# Side-chain changes in a minibinder against Enterococcus Tir

The target was the Enterococcus protein annotated as molecular chaperone Tir, possibly a single domain of it: MAKRVFFSFYYENDLSRALVVKNNWALKENEESGFISNSEFERMKRDGDEAIERWIDKQIAGTSVTVVLIGSETLDSKYVQYAIKKSYELGNAIIALKIGKIKNLSQQTSISQSVVKIVGKKNNGELLWFDEIIDREYDYIKNDGYNNLEKWINDVDKVKER

The starting binder had 88 residues: GLQELLDEFFSLGEINKKNIHAAALVTLLGLYIERKITSDEFEIKFFQIQNDHQEKKGKLPPLERMQVDRMVEVIQAIYKIIKRRREQ

The predicted pose of the binder on its target:
């Protein structure tokens, strides 16, 4: 069965890297969410945080797995942080997927942030540590994400039943 | 490991004399190591400093921005190791 997967990433730095991951995922007839054009994203930003938050809510709805595509500033993005918290609240499996080694349009790689990062607050007021809520951590290049992403997603999907 | 993180922390040491967020983060880690604040106090204040830096970092020179970003990551990692050891 095809998995419904939400991808979260930092548009400003990593859109082209994220599209490499998306295009491979889509070629295998899988469904995904979390992508819109850069111009539509910039329009939502002008409408304010609530517009982007509503869009994220819609994109996560009905998914069971969230893949956070980690570049150099991803875990500092307030919109990625919102998506992580929402995914946690809904009980989605969360994969941390480093994408910094994917070359961008300028043929540049970047670092990928450590998952040891405070990314928000839980509803009970405790701080939300990303490394404590992810189910898996991979590097797209080092761990051969081209061939393995579907397997990784299938392996974690049962977390929603916990 | 911890030694590699400490080496990197000290290699970034001069930024804390030039940047208010780096200075605050170094002070906060010291207070925690000296047991003058709890882990809850550290984490709340760390997150506040991290967010204020993120909001304002676009105005920093690129090298300073990179150094403070790296200090944020290194201090979080060091803290997490120390916290884990103290809870054993």
């Amino acid at each position: 069965m095809a998995k419904r997967v939400f991808f979260s990433f930092y548009y400003e730095n990593d859109l082209s890297r994220a599209l490499v991951v998306k295009n491979n995922w889509a070629l295998k007839e899988n469904e995904e969410s979390g992508f819109i054009s850069n111009s539509e994203f910039e329009r939502m930003k002008r409408d304010g945080d609530e517009a982007i938050e509503r869009w994220i809510d819609k994109q996560i709805a009905g998914t069971s797995v969230t893949v956070v595509l980690i570049g150099s500033e991803t875990l500092d993005s307030k919109y990625v942080q919102y998506a992580i918290k929402k995914s946690y609240e809904l009980g989605n499996a969360i994969i941390a997927l480093k994408i910094g080694k994917i070359k961008n349009l300028s043929q540049q790689t970047s670092i990928s942030q450590s998952v040891v990062k405070i990314v928000g607050k839980k509803n009970n007021g405790e701080l939300l540590w990303f490394d404590e809520i992810i189910d898996r951590e991979y590097d797209y290049i080092k761990n051969d994400g081209y061939n393995n992403l579907e397997k990784w997603i299938n392996d974690v999907d049962k977390v929603k039943e916990r | 490991g911890l030694q590699e993180l400490l080496d990197e922390f000290f290699s970034l040491g001069e930024i804390n004399k030039k940047n208010i967020h780096a200075a605050a983060l170094v002070t906060l880690l010291g207070l925690y190591i000296e047991r003058k604040i709890t882990s809850d106090e550290f984490e709340i204040k760390f997150f506040q400093i991290q967010n204020d830096h993120q909001e304002k970092k676009g105005k920093l020179p690129p090298l300073e921005r990179m150094q403070v970003d790296r200090m944020v990551e290194v201090i979080q990692a060091i803290y997490k190791i120390i916290k884990r050891r103290r809870e054993q």

The site centred on the target's stretch from Val116 to Lys121, with Leu127 and Trp129 alongside. Acidic target residues flanked this largely nonpolar patch: Glu73 and Asp76 in one group, Asp131 and Glu132 in another. The binder faced it with helices 3 and 4.

All structures and binding changes here were computed, and none was measured. Each step mutated the working design, meaning the best one so far, and was compared with it.

## 1. Glutamine 76 to serine, lysine 80 to isoleucine

My guess from the prediction is that these mutations weakened binding. On helix 4, Gln76 had rested against target Lys117 and hydrogen-bonded to the Ile118 backbone. Binder Lys80 had lain across target Val116 and Trp129 while pairing with Asp131 and Glu132. Serine is shorter and isoleucine uncharged, so those polar links were probably lost, though the variant could not be placed reliably.

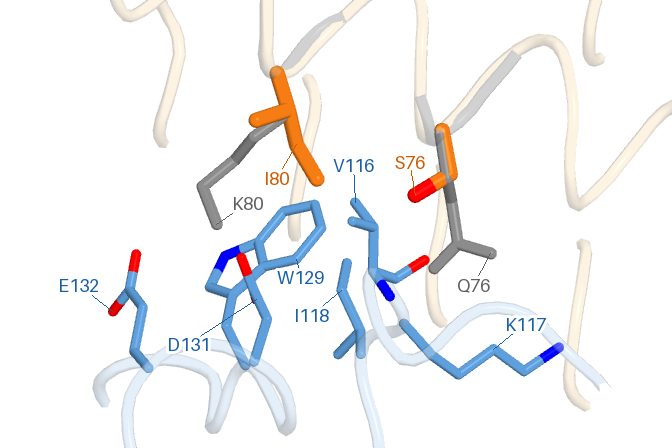
Ser76 and Ile80 overlaid on the earlier pose near target Lys117, Trp129, Asp131 and Glu132, with old side chains gray, new ones orange and target residues blue. Throughout, dashed lines are the polar contacts of just the one model drawn; a bond that most other predictions lack is treated as absent in the text.

## 2. Isoleucine 44 to glutamine, phenylalanine 47 to alanine

With this pair, the binder was predicted to hold the target less avidly. On helix 3, Phe47 had covered target Ile118, Val119, Gly120 and Leu127, while Ile44 only grazed Leu127. No trustworthy pose emerged, but removing the ring seemed the likelier cause.

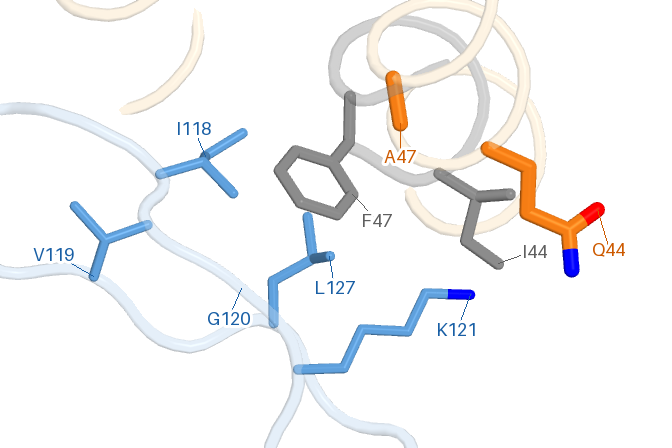
The mutations to Gln44 and Ala47, with target Ile118 through Lys121 and Leu127.

## 3. Glutamine 54 to asparagine, aspartate 69 to asparagine

Relative to the working design, these mutations strongly favored the modelled complex. Binder Asn54 kept its predecessor's contact with target Asp76 and added a hydrogen bond to it. Binder Asp69 had lacked a steady partner, whereas Asn69 hydrogen-bonded to target Glu73. Binder Gln76 also gained contact with target Trp129. Neutral donors plausibly suited this acidic flank, and both mutations were carried forward.

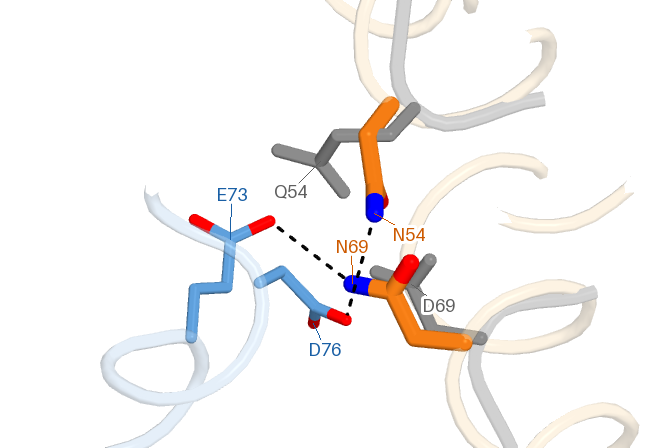
The mutations to Asn54 and Asn69, with target Glu73 and Asp76.

## 4. Glutamate 43 to aspartate, arginine 65 to leucine

The computed verdict on this pair was greatly reduced binding. Binder Glu43 had leaned on target Leu127 and Trp129, hydrogen-bonding to the latter, and binder Arg65 had formed a salt bridge with target Glu73. Shorter reach or lost charge could have been responsible, but the variant's placement was too uncertain to tell.

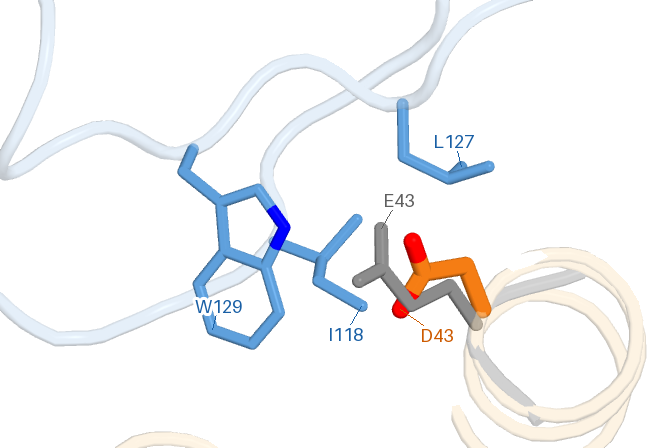
Asp43 overlaid on the earlier pose, with target Ile118, Leu127 and Trp129.

## 5. Methionine 66 to lysine

My reading of the prediction is that this mutation weakened binding sharply. Neither residue at this helix 4 position touched the target consistently. Nearby contacts shifted, with binder Phe47 trading target Val119 for Lys121, but nothing at the interface explained so large a drop.

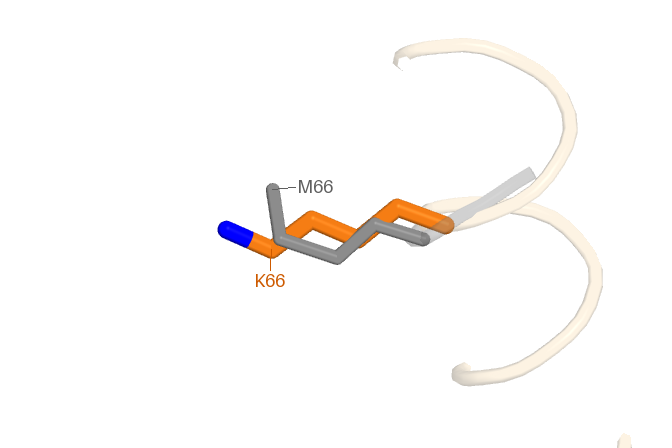
Methionine 66 to lysine, with no target residue near enough to draw.

## 6. Isoleucine 44 to tyrosine, phenylalanine 47 to threonine

With these mutations, the binder was expected to bind far less avidly. Thr47 merely brushed target Leu127, and Tyr44 found no lasting partner. Binder Glu43 also let go of target Trp129, while binder Gln50 moved its hydrogen bond from the target's Ile118 backbone to Asp76. A ring at 44 apparently could not replace the one at 47.

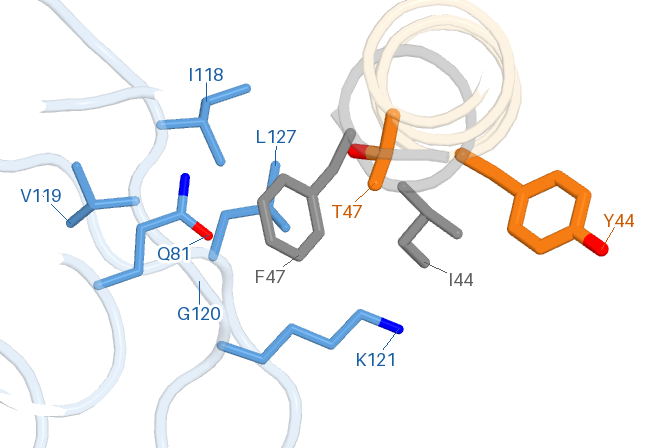
The mutations to Tyr44 and Thr47, with target Gln81, Ile118 through Lys121 and Leu127.

## 7. Phenylalanine 47 to histidine, glutamate 73 to threonine

Against the working design, this pair seemed to disfavor the predicted complex. His47 occupied much the same patch as phenylalanine, touching target Ile118, Gly120, Lys121 and Leu127. Binder Glu73 had rested on target Gln113, whereas Thr73 only skimmed Ser114. Either a more polar ring on a greasy surface or the lost Gln113 contact could have been the cost.

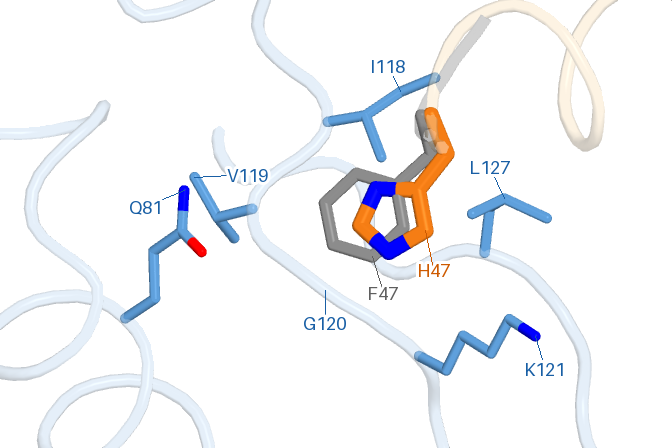
Phenylalanine 47 to histidine, with target Ile118 through Lys121 and Leu127.

## 8. Glutamine 48 to glutamate

The modelled verdict on this mutation was essentially unchanged binding. Although next to Phe47 on helix 3, position 48 made no steady target contact in either form, which probably let it tolerate the charge. The mutation was not kept.

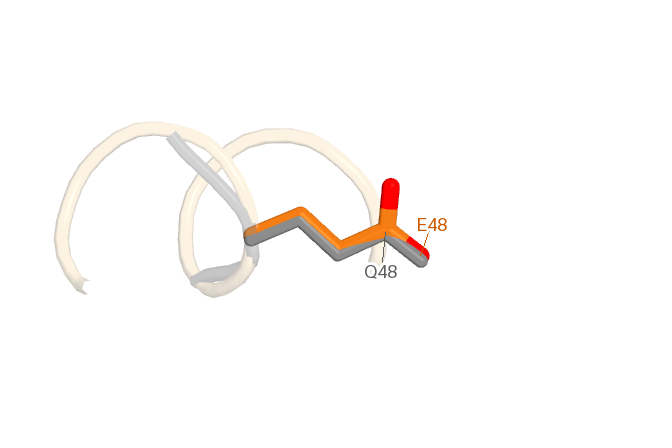
Glutamine 48 to glutamate, with no target residue within drawing range.

## 9. Phenylalanine 46 to leucine

My guess, going by the computation, is that this mutation left binding about the same. Both side chains only grazed target Ile118. Elsewhere, the binder gained contacts with target Lys121 and Ser114 but lost Asn54's hydrogen bond to target Asp76 and Lys80's contact with target Val116, perhaps an even trade. The working design retained Phe46.

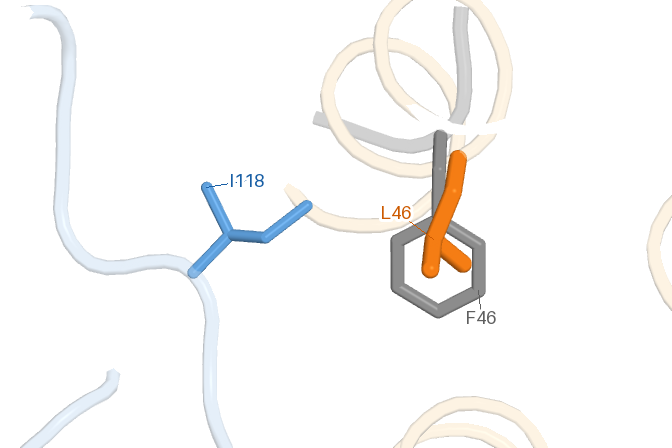
Phenylalanine 46 to leucine, with target Ile118.

## 10. Glutamate 43 to leucine, glutamate 73 to arginine

With this pair, the binder was predicted to bind much less avidly, and its pose was unresolved. Leucine could not accept the hydrogen bond that target Trp129 had given Glu43. Arginine replaced the binder residue resting on target Gln113 and may have been repelled by the target's Lys117.

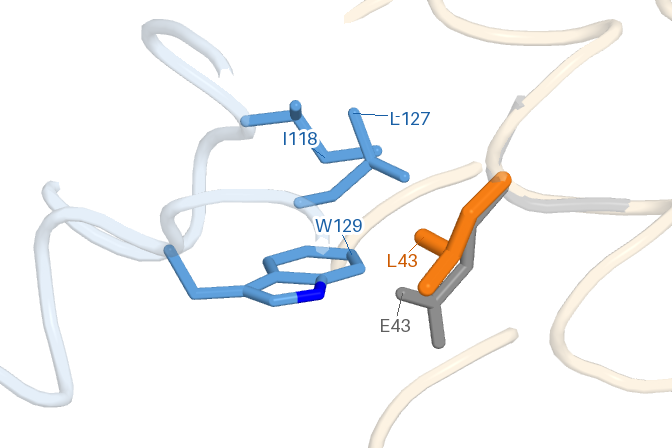
Leu43 overlaid on the earlier pose, with target Ile118, Leu127 and Trp129.

## 11. Asparagine 51 to glutamate, asparagine 69 to aspartate

Relative to the working design, these mutations heavily disfavored the computed complex. Position 51 lost its faint contact with target Gln81. Asp69 gave up the hydrogen bond to target Glu73 and sat near the like charge of target Asp76, and binder Arg65 lost its salt bridge. Repulsion from the acidic flank would fit both this and step 3, though neither isolated position 69.

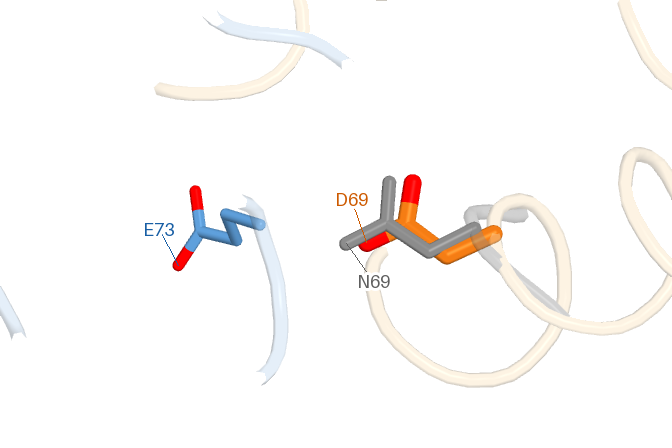
Asparagine 69 to aspartate, with target Glu73.

## 12. Glutamate 43 to valine, asparagine 54 to tyrosine

The predicted verdict here was much poorer binding, with no dependable pose. Valine could not reproduce Glu43's hydrogen bond to target Trp129, and tyrosine was perhaps too bulky for Asn54's place against target Asp76. As in steps 4 and 10, a second mutation obscured the role of position 43.

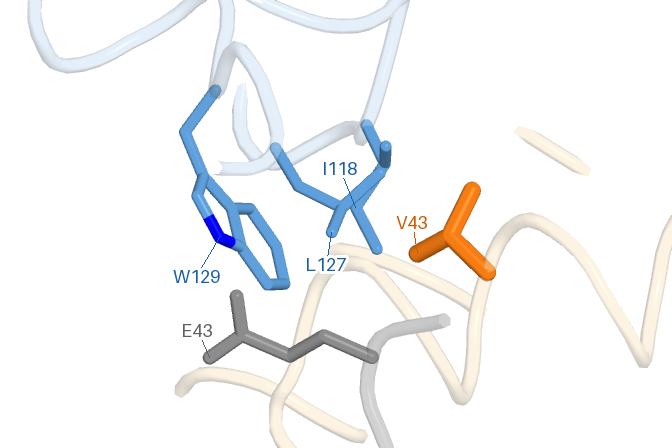
Val43 overlaid on the earlier pose, with target Ile118, Leu127 and Trp129.

## 13. Glutamate 73 to arginine, glutamine 76 to serine

My reading is that this pair weakened predicted binding severely. Binder Glu73 had touched target Gln113, and Gln76 had engaged target Lys117, Trp129 and the Ile118 backbone. Both replacements had already appeared in losing pairs. With no reliable structure, charge reversal and shortened reach both remained suspects.

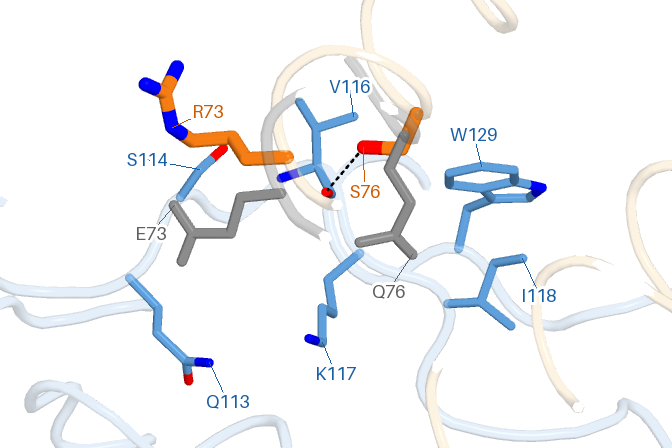
The mutations to Arg73 and Ser76, with target Gln113, Lys117, Ile118 and Trp129.

## 14. Glutamate 73 to aspartate

With this mutation, the binder may well have bound more avidly, according to the prediction. Where glutamate had simply rested on target Gln113, Asp73 hydrogen-bonded to it and formed a salt bridge with target Lys117. The shorter side chain apparently positioned its charge well enough to outweigh the nearness of target Asp76. Binder Phe47 and Arg70 also picked up target Lys121 and Ile111, respectively. Asp73 joined the working design.

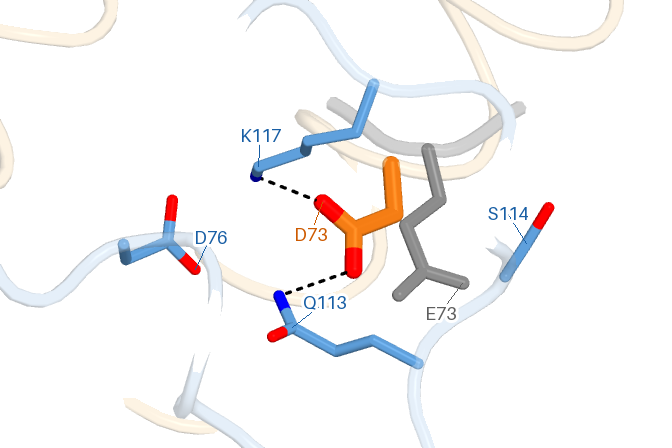
Glutamate 73 to aspartate, with target Asp76, Gln113, Ser114 and Lys117.

## 15. Asparagine 54 to histidine, arginine 65 to lysine

Compared with the working design, this pair strongly disfavored the modelled complex and left its geometry uncertain. Asn54 had hydrogen-bonded to target Asp76, and Arg65 by now bridged target Glu12 and Glu73. Lysine kept the charge but may have spanned those acids less well than arginine's broad guanidinium, or histidine may have fitted poorly.

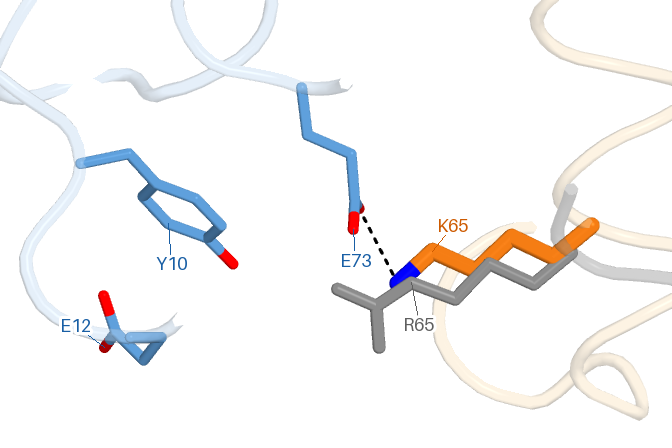
Arginine 65 to lysine, with target Tyr10, Glu12 and Glu73.

## 16. Phenylalanine 46 to tyrosine, tyrosine 79 to leucine

The computed verdict on these mutations was steeply reduced binding. Tyr46 lost the light touch on target Ile118. Leu79 still met target Trp129, but binder Glu43 no longer did, and binder Phe47 slipped off target Gly120. The ring at 79 may have helped organize this corner, although the new hydroxyl at 46 could also have hurt.

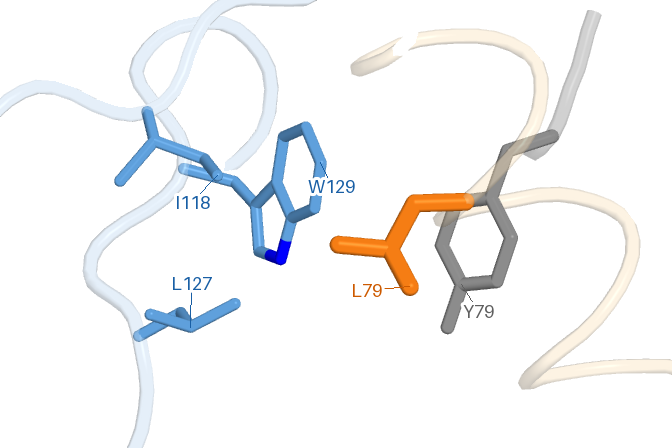
Tyrosine 79 to leucine, with target Ile118, Leu127 and Trp129.

## 17. Glutamine 76 to tyrosine

My guess from the modelling is that this mutation alone weakened binding drastically. Glutamine had fitted against target Lys117 and Trp129 while hydrogen-bonding to the Ile118 backbone. A bulky, rigid ring probably could not do both, though there was no credible pose to inspect.

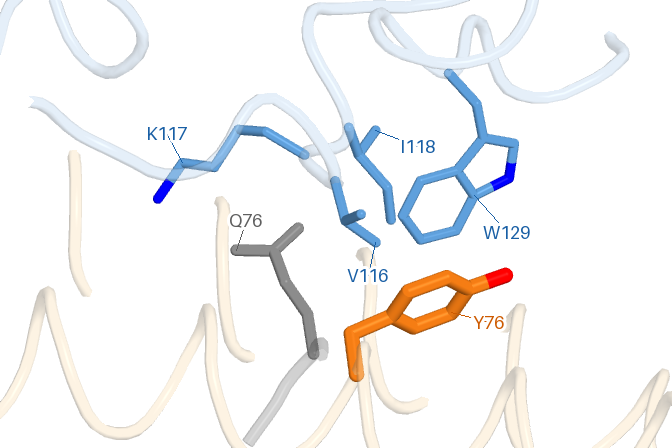
Glutamine 76 to tyrosine, with target Val116, Lys117, Ile118 and Trp129.

## 18. Phenylalanine 46 to leucine, alanine 77 to isoleucine

With this pair, the binder was predicted to bind more avidly. Ala77 had scarcely reached target Val116, whereas the larger Ile77 settled against Ser114 in the same loop. Leu46 still only grazed target Ile118, and binder Glu43 and Arg70 released target Leu127 and Ile111. Since Leu46 had been neutral in step 9, Ile77 was the likelier contributor, although that test preceded Asp73. Both mutations were kept.

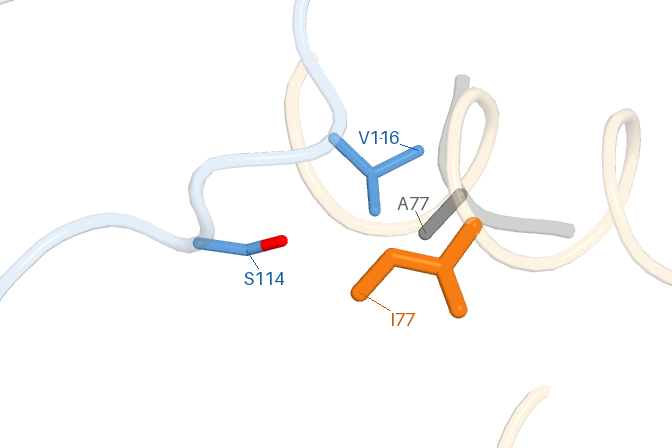
Alanine 77 to isoleucine, with target Ser114 and Val116.

## The resulting design and what the target wants

The best design combined Leu46, Asn54, Asn69, Asp73 and Ile77. It had a confidently modelled interface and was predicted to bind far better than the start.

Its sequence was: GLQELLDEFFSLGEINKKNIHAAALVTLLGLYIERKITSDEFEIKLFQIQNDHNEKKGKLPPLERMQVNRMVDVIQIIYKIIKRRREQ

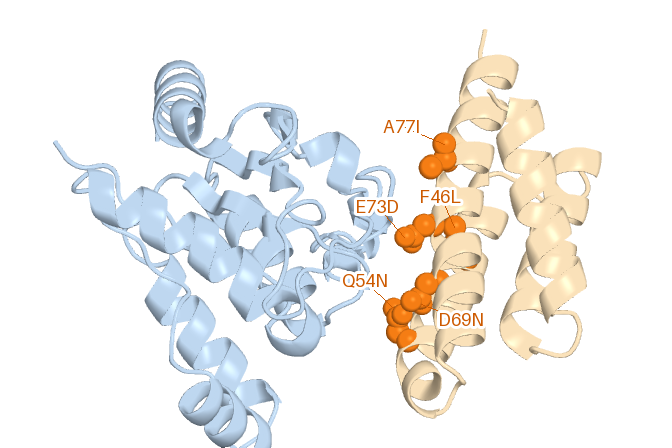
The whole final complex, with the target pale blue, the binder pale orange and side chains differing from the start as orange spheres.

At the centre, the predictions favored a nonpolar ring at binder position 47 over target Ile118, Gly120 and Leu127, with glutamines at 50 and 76 bonding to the Ile118 backbone. Binder Glu43, Tyr79 and Lys80 surrounded target Trp129, and the lysine also paired with target Asp131 and Glu132. Of these binder positions, only 76 was tested alone.

Facing target Glu73 and Asp76, they favored small neutral donors at 54 and 69, alongside the positive charges of binder Lys57 and Arg65. Along the target's loop from Gln113 to Lys117, they preferred a short acid at 73 and probably a larger nonpolar residue at 77.

They argued against tyrosine at 76 and, for unclear reasons, lysine at 66. On the evidence of paired mutations, I would also avoid small or polar residues at 47, an acid at 69, and replacing the binder's side chains around target Trp129.